# Editing a minibinder against a Bacillota ferredoxin-type protein

The target is a 2Fe-2S ferredoxin-type domain-containing protein from Bacillota.

Target sequence: MVAVAELTVLRSIIYLSVRAGSPEEATEKAIHVFRTFLGHLYELGVGVRGLRVDMEEPQPVKDAEGVWLFIGHMRAEVPDTIRAPGATNPVDAWRHLVKDSWVRVTREFEAEVWRQRSYVTLTRPAIPGEDQAQEEKPAEPKRLIPITVTLKGQTHHLEIPESETLLDGVLDKGLPMKFNCKAGVCDECQIRVIKGMENLPPPNEAEHNMLGDKIKQGYRLSCQISAKGPVEFEQN

Starting binder: KRRYRMEIMEDGSHLLAADRGNQVLVRVREDGDDTILVVTFRGEEFEYPVTPDQDPANEASRILAEYAPRLQ

Structure prediction before any mutation:
């Protein structure tokens, strides 16, 4: 008897920055990098279907001359039979494969790639009886939270989903917030909250460990917090 | 915003498409011991042989990148 694997649609937001002398050159490099990444991921992800990336136009990175940011929106149909070493479930397995693929690609393109970060954003699995409906149909619309962020003297007004961290929300809009670990074990994503601290959760253990007394000065780790109402903050 | 879609098709072909509907498709065809990249662009097919010292996947990627400006 042959069982049919159940497919779950998973999406990822990819932030790829490449070194190039022009946006045209950057675009050619980014296509090469993304295609190679997809090739590795397709090879590793047995049974994956519908694997694709929609790449946005290049954006210059402020204060990083000759560096161009590309936002990639990846979609994949991932079978429940997907496996990866050390993974505990299919979504975890997919995250491992995406990470492994980028490790290989960034080594292969060390001269071209300035930075890369990828985030698997879960799409709710289809509810039985809704297969004639939309692939990405949440139980209810996510509320968008108004955010004002100042990065190196430039102020941006944006709206992010209340379920996303401040870091992910700003990065999803293509803005160059600083970060590294995203796990609260470094301070690269630190921000200073100007207004709206009451709309953020109390500081967690990671924030206390990394920021110490800076919390009293309004500093937080943007990778650790999500806003439930308007917030204004800066990162220098 | 102009967007490019890169997709690996069910038959293993590589697609590069622009928002305005222009696209290029690259597929690998084996012809005996020879490997040939078959490029479809604007309804025409072009054949690019792959030499033994070339990686077909890398050559497909380079061809797709060359076509990107032409998808306007």

All structures and binding outcomes here were predicted by computation, and none was measured in an assay.

## Variant 1: P69A

P69, in the binder's helix, had no steady contact with the target. Given P69A, the variant was expected to fall short of the parent sequence (the best design so far) in binding, and it was dropped. It could not be placed on the target with confidence. No direct contact explained this, though replacing proline may have altered the shape of the helix.

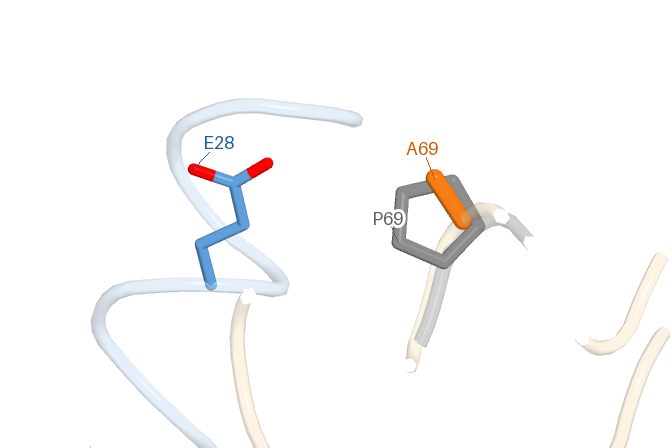
P69A near target E28, overlaid on the parent's pose, with the old side chain gray, the new one orange and target residues blue. Dashes in these pictures mark polar contacts in a single prediction; only those that persist from model to model count as bonds in the text.

## Variant 2: E10D and L16Y

Binder loop residue E10 grazed target R49, and L16, in the second strand, grazed target I31. With both edits made, the parent sequence was predicted to remain the better binder. The variant's position on the target was uncertain. Either a shorter acid or a bulkier aromatic could have been responsible.

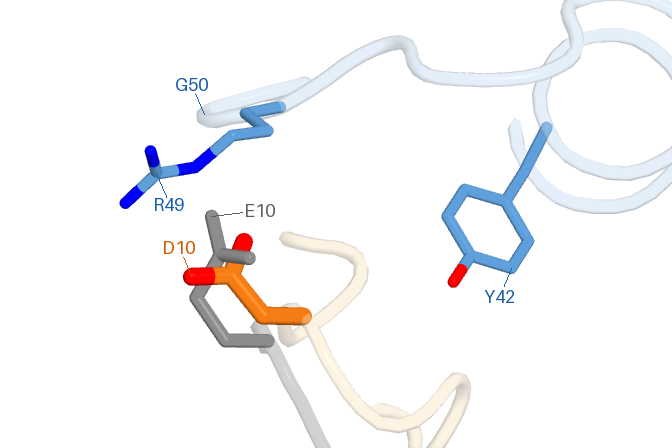
E10D beside target Y42, R49 and G50.

## Variant 3: E7Y

E7, in the binder's first strand, lay against target R52. The E7Y variant was modelled as a weaker binder than the parent sequence and was set aside. No reliable pose emerged. Tyrosine removed a negative charge beside an arginine, which may have cost some attraction.

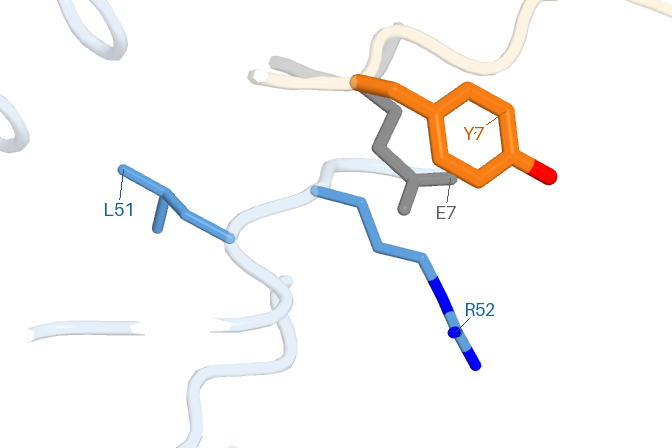
E7Y overlaid on the parent's pose, beside target L51 and R52.

## Variant 4: I8L and L64Y

In the binder's first strand, I8 touched target L38 and Y42 and formed a backbone hydrogen bond with target L51. Binder helix residue L64 rested on target R35. When it came to I8L and L64Y, predicted binding got worse, so neither was kept. The model found no convincing placement. Leucine favors strands less than isoleucine does, and tyrosine needs more room than leucine, so either edit might have spoiled the fit.

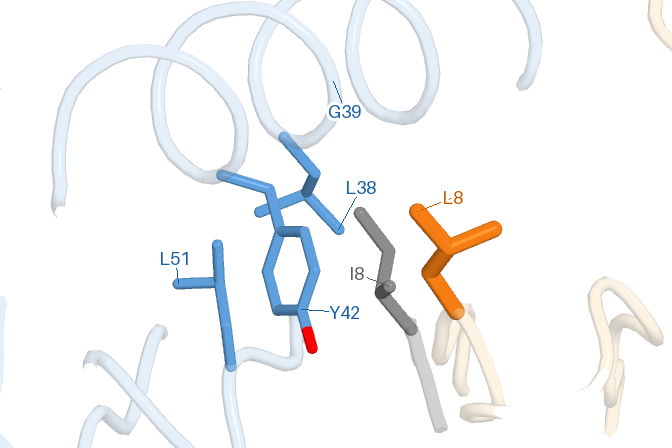
I8L among target L38, G39, Y42 and L51.

## Variant 5: K1R and D34R

The binder's N-terminal K1 formed a salt bridge with target E56, while its D34, in the fourth strand, had no lasting target contact. With K1R and D34R, the modelled grip was tighter than before, and this variant became the parent sequence.

Binder R1 only brushed target M55, E56 and E57, and binder R34 still had no steady partner. Elsewhere, binder H14 gained a hydrogen bond to target R35 and binder A65 reached target I31, while binder R2 lost its backbone bond to target E57. The benefit may have been indirect, and could not be assigned to either edit.

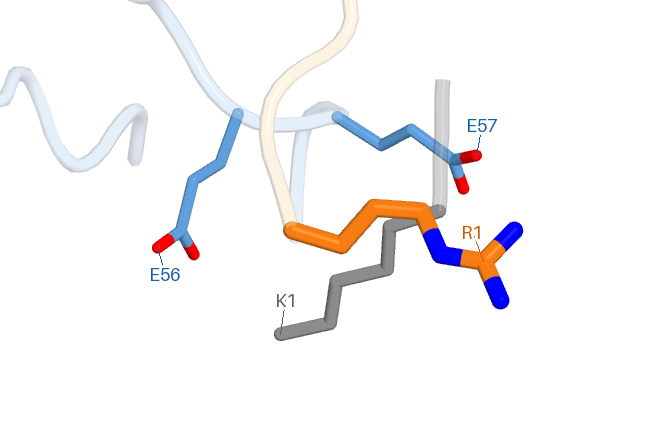
K1R near target E56 and E57, with the old binder overlaid on the new pose.

## Variant 6: E7G and S61A

Binder E7 lay against target R52, and S61, in the binder's helix, against target H32. Applied together, E7G and S61A were predicted to be highly detrimental to binding and were discarded. The arrangement of the complex became uncertain. Glycine tends to destabilize strands, and alanine lacks serine's hydroxyl, so both were plausible causes.

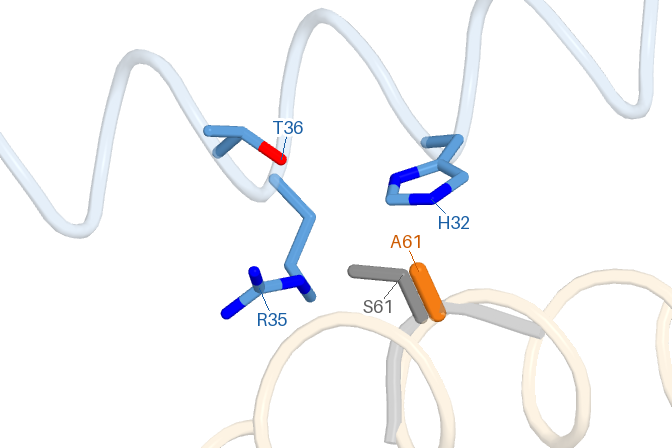
S61A overlaid on the parent's pose, near target H32, R35 and T36.

## Variant 7: R3M and L16N

Binder R3, in the first strand, bonded backbone to backbone with target M55 and leaned on target E57. Binder L16 touched target I31. Given R3M and L16N, the variant was expected to fall far short of the parent sequence, which was retained. No trustworthy pose was found. Losing a positive charge near a glutamate may have hurt, as may putting polar asparagine against an isoleucine.

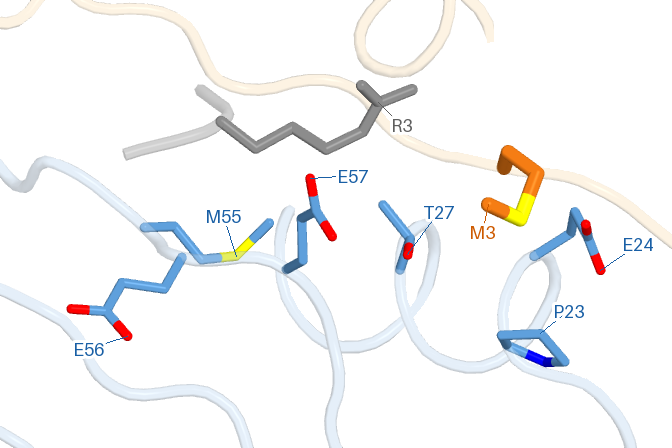
R3M overlaid on the parent's pose, with target T27, M55, E56 and E57 among its neighbors.

## Variant 8: H14T

H14, in the binder's second strand, pressed against target R35 and hydrogen-bonded to it. With H14T, the parent sequence was predicted to be outperformed by a wide margin, and the edit was carried forward.

T14 kept both interactions, but the pose shifted. Binder M6 exchanged contact with target M55 for target L38, and binder E10 gained a backbone hydrogen bond to target Y42. Threonine is compact and well suited to strands, so it probably let the binder settle better while still offering the arginine a polar partner.

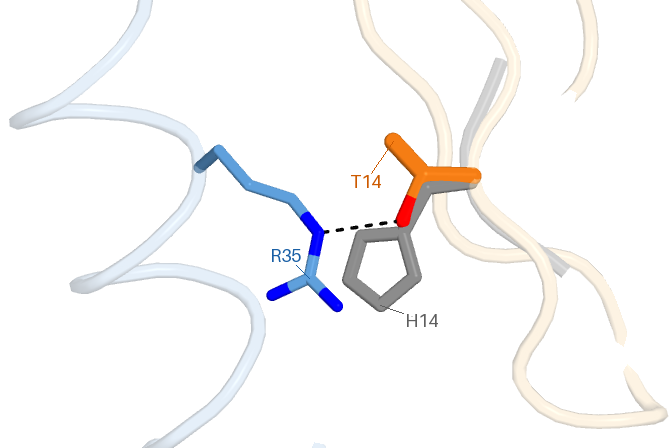
H14T beside target R35, with the old binder overlaid on the new pose.

## Variant 9: G12H and L64D

The backbone of binder G12, at the start of the second strand, hydrogen-bonded to target Y42, and binder L64 rested on target R35. The variant with G12H and L64D was modelled as a much weaker binder than the parent sequence and was rejected. It had no dependable placement. Histidine may not have tolerated glycine's backbone geometry, or aspartate, despite complementing arginine's charge, may have been a poor substitute for leucine's nonpolar surface.

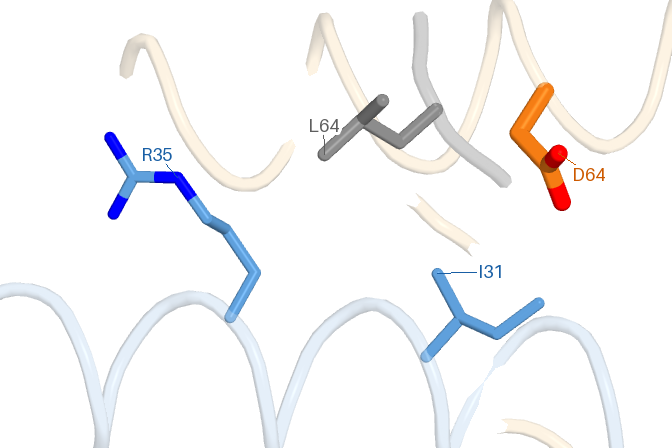
L64D overlaid on the parent's pose, near target I31 and R35.

## Variant 10: R3L and E10Q

Binder R3 paired with the backbone of target M55 and touched target E57. Binder E10 had a backbone hydrogen bond to target Y42 and a salt bridge with target R49. As for R3L and E10Q, predicted binding stayed about where it was, and the parent sequence stood.

L3 preserved the old contacts, and Q10 kept the hydrogen bond but lost the salt bridge. Binder E7 and M9 picked up target K182 and A183, respectively, while binder L16 left target I31. Neither charge seemed essential, although the new contacts could have offset a loss.

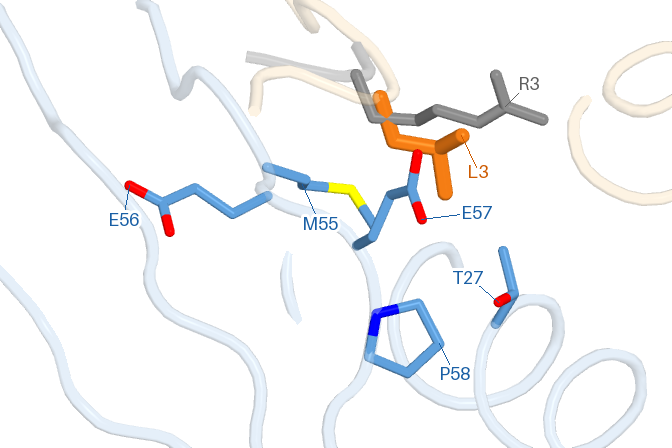
R3L beside target T27, M55, E56, E57 and P58.

## Variant 11: M9R and A65Y

Binder M9, in the first strand, touched target K182, and A65, in the helix, met target E28 and I31. With M9R and A65Y, the predicted grip was looser than before, so both were left behind.

Binder R9 merely skimmed target Y42, while Y65 added target T27 to its contacts. The pose moved: binder R2 gained a salt bridge with target D54, but binder Y4 lost target T27 and I31, and binder L16 also lost I31. The tyrosine may have displaced its neighbors, or the arginine may have been repelled by target K182.

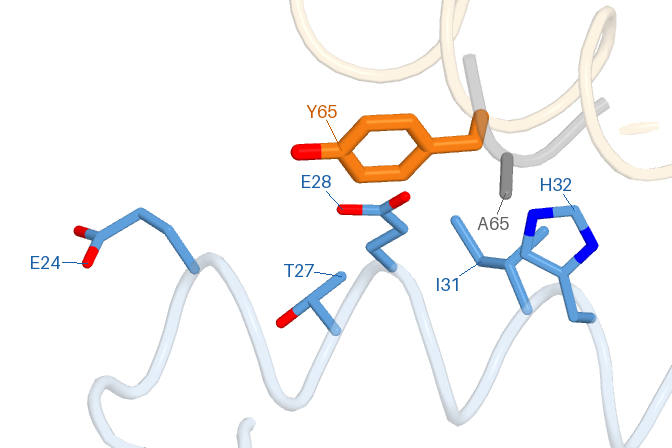
A65Y among target E24, T27, E28, I31 and H32.

## Variant 12: S61E

Binder S61 sat against target H32 and R35. Applied to this binder, S61E was predicted to be severely detrimental to binding, and it was not adopted.

Glutamate kept those contacts and hydrogen-bonded to both the side chain and backbone of target T36. However, the pose shifted, and binder Y4 and L16 came away from target I31. The longer side chain probably made its new bonds at the expense of the overall fit.

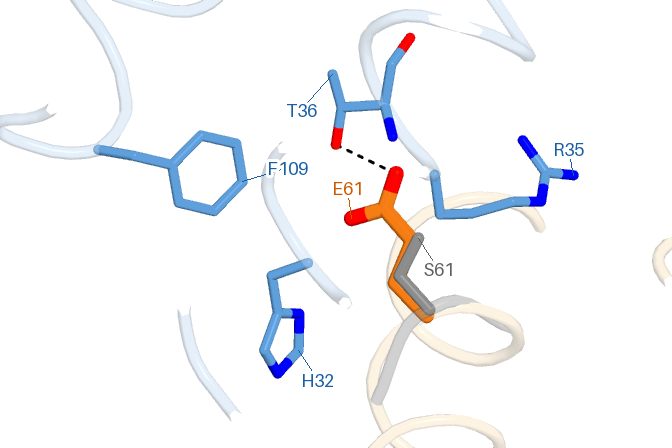
S61E near target H32, R35, T36 and F109.

## Variant 13: E10D

Binder E10 bonded to target Y42 through its backbone and to target R49 through its charge. Given E10D, the variant was expected to roughly equal the parent sequence in binding, so it did not replace it. Aspartate preserved both interactions, suggesting that the shorter acid had enough reach. This cast suspicion on L16Y in variant 2, although the parent there was different.

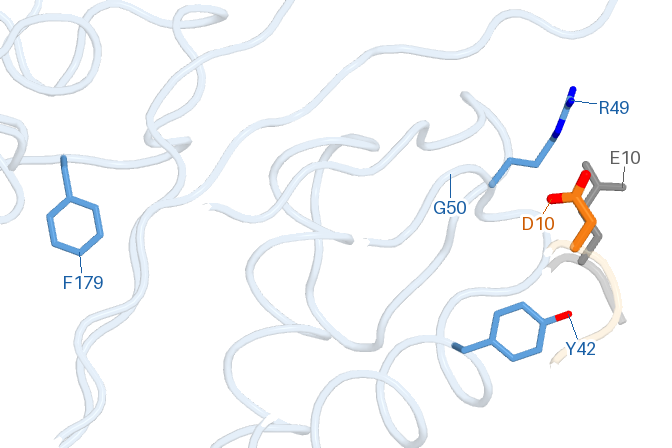
E10D near target Y42, R49, G50 and F179.

## Variant 14: E10D and A60T

Binder E10 again engaged target Y42 and R49, while A60, in the helix, made only glancing contact with target R35. With E10D and A60T, the parent sequence was predicted to be outperformed, and both edits were kept.

D10 retained its interactions, T60 still only grazed target R35, and binder L16 lost touch with target I31. Since E10D alone had been neutral in the same parent, the gain pointed to A60T, alone or in concert with it. The contacts did not reveal why.

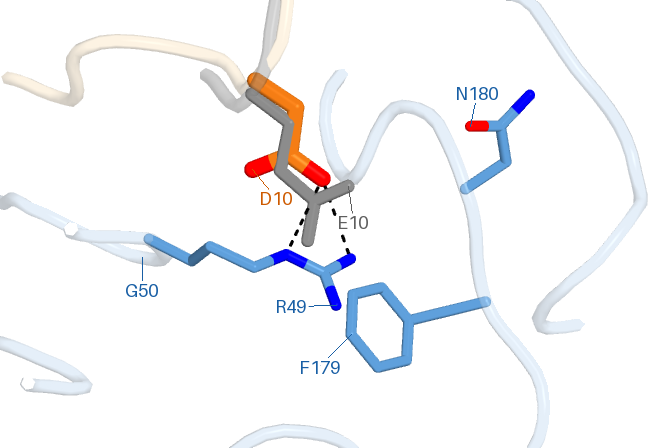
E10D near target R49, G50, F179 and N180.

## Variant 15: M6N and N58S

Binder M6, in the first strand, nestled among target I31, F34, R35 and L38 and paired with the backbone of target V53. Binder helix residue N58 lightly touched target H32 and E108. The variant with M6N and N58S was modelled as a far weaker binder than the parent sequence and was abandoned.

N6 kept only the backbone bond, while S58 remained peripheral. In a shifted pose, binder Y4 and L16 gained target M55 and I31, respectively, but binder R1 lost its backbone bond to target E57 and binder I8 stopped packing against target L51. A short polar residue in a largely hydrophobic pocket was the likelier cause, though M6N was not tried alone.

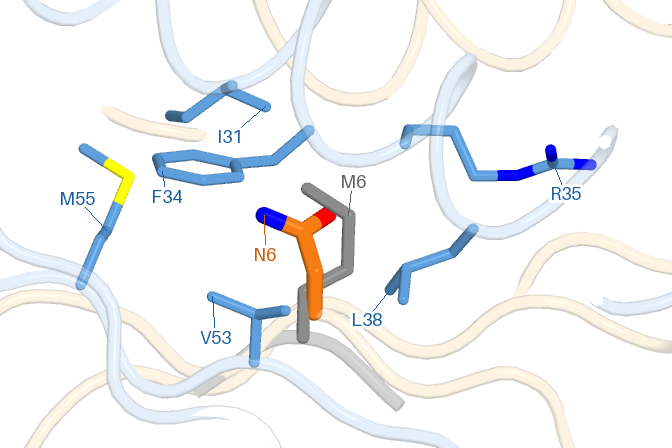
M6N among target I31, F34, R35, L38, V53 and M55.

## Variant 16: R5E

Binder R5, in the first strand, lay against target R52 and D54. It formed salt bridges with target D54 and D168 despite the nearby positive charge of R52. When it came to R5E, predicted binding got worse, and arginine stayed.

Glutamate bridged to target R52, but gave up the old salt bridges and faced the like charge of target D54. Binder R2 left D54 and took over the backbone bond to target E57 from binder R1, and binder R3 lost its backbone bond to target M55. The acidic neighbors apparently mattered more than the basic one.

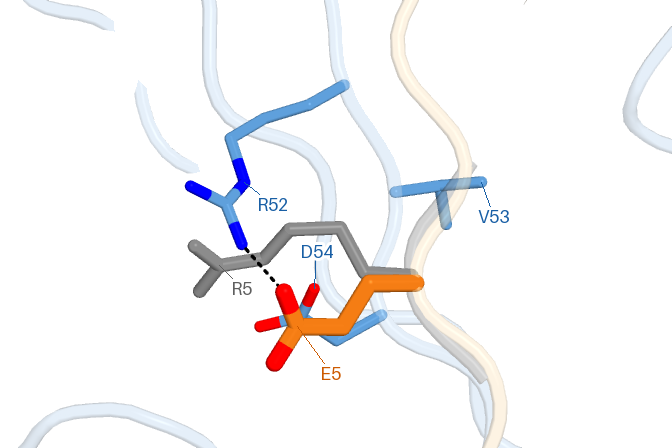
R5E beside target R52, V53 and D54, with the old binder overlaid on the new pose.

## Variant 17: I8Q and L15W

Binder I8 packed against target R35, L38, Y42 and L51, also bonding to the L51 backbone. Binder L15, in the second strand, touched target A183. With I8Q and L15W, the modelled grip was much looser than before, and neither edit was retained.

Q8 kept the backbone pairing and added a hydrogen bond involving target Y42, but no longer packed against R35 or L51. W15 found no steady partner. Binder D10 and T60 settled against target Y42 and R35, respectively, yet D10 lost its hydrogen bond and salt bridge, and binder T14 lost its bond to R35. Glutamine may have fitted the nonpolar patch poorly, or tryptophan may have been too large.

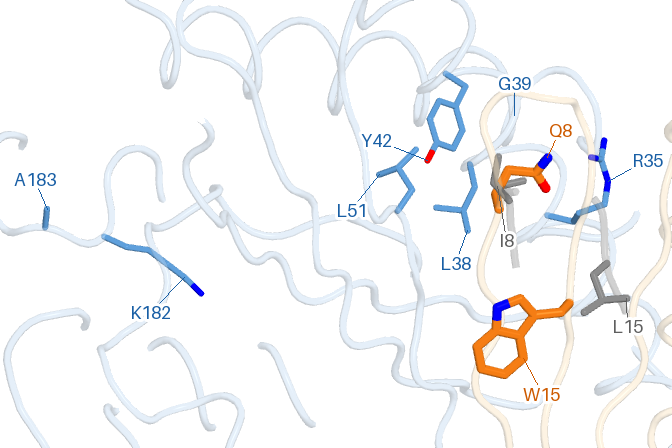
I8Q and L15W with target R35, L38, Y42, L51, K182 and A183 nearby.

## The best design and what the target favors

Variant 14 was the best overall, carrying K1R, E10D, H14T, D34R and A60T. It had a confidently modelled interface and was predicted to bind far better than the starting design.

Final binder: RRRYRMEIMDDGSTLLAADRGNQVLVRVREDGDRTILVVTFRGEEFEYPVTPDQDPANETSRILAEYAPRLQ

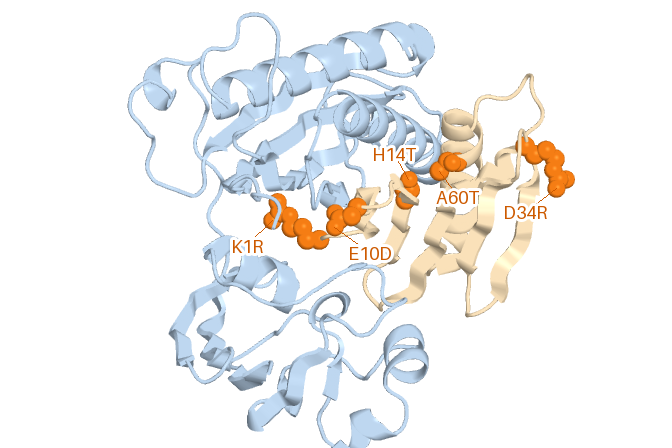
The final complex, with the target pale blue, the binder pale orange and the side chains changed from the start as orange spheres.

The predictions favored a binder whose first strand paired with the backbone of target L51, V53 and M55. Along that strand, they favored hydrophobic M6 and I8 facing the target patch of I31, F34, L38 and Y42, although that evidence came from paired edits. They also preferred positive R5 beside target D54 and D168, and E7 beside target R52. Binder positions 3 and 10 appeared more tolerant.

Around target R35, the clearest predicted gain came from a small hydroxyl-bearing threonine at binder position 14. The best design also had T60, a compact S61 and a nonpolar L64 there, with binder G12 bonding to target Y42 nearby.

The predictions argued against reversing the charge at binder position 5 or putting glutamate at 61. Less certainly, they disfavored polar residues at 6 and 8 and bulky aromatics at 15, 16, 64 and 65. New hydrogen bonds or salt bridges did not improve predicted binding when the surrounding packing or strand pairing was lost.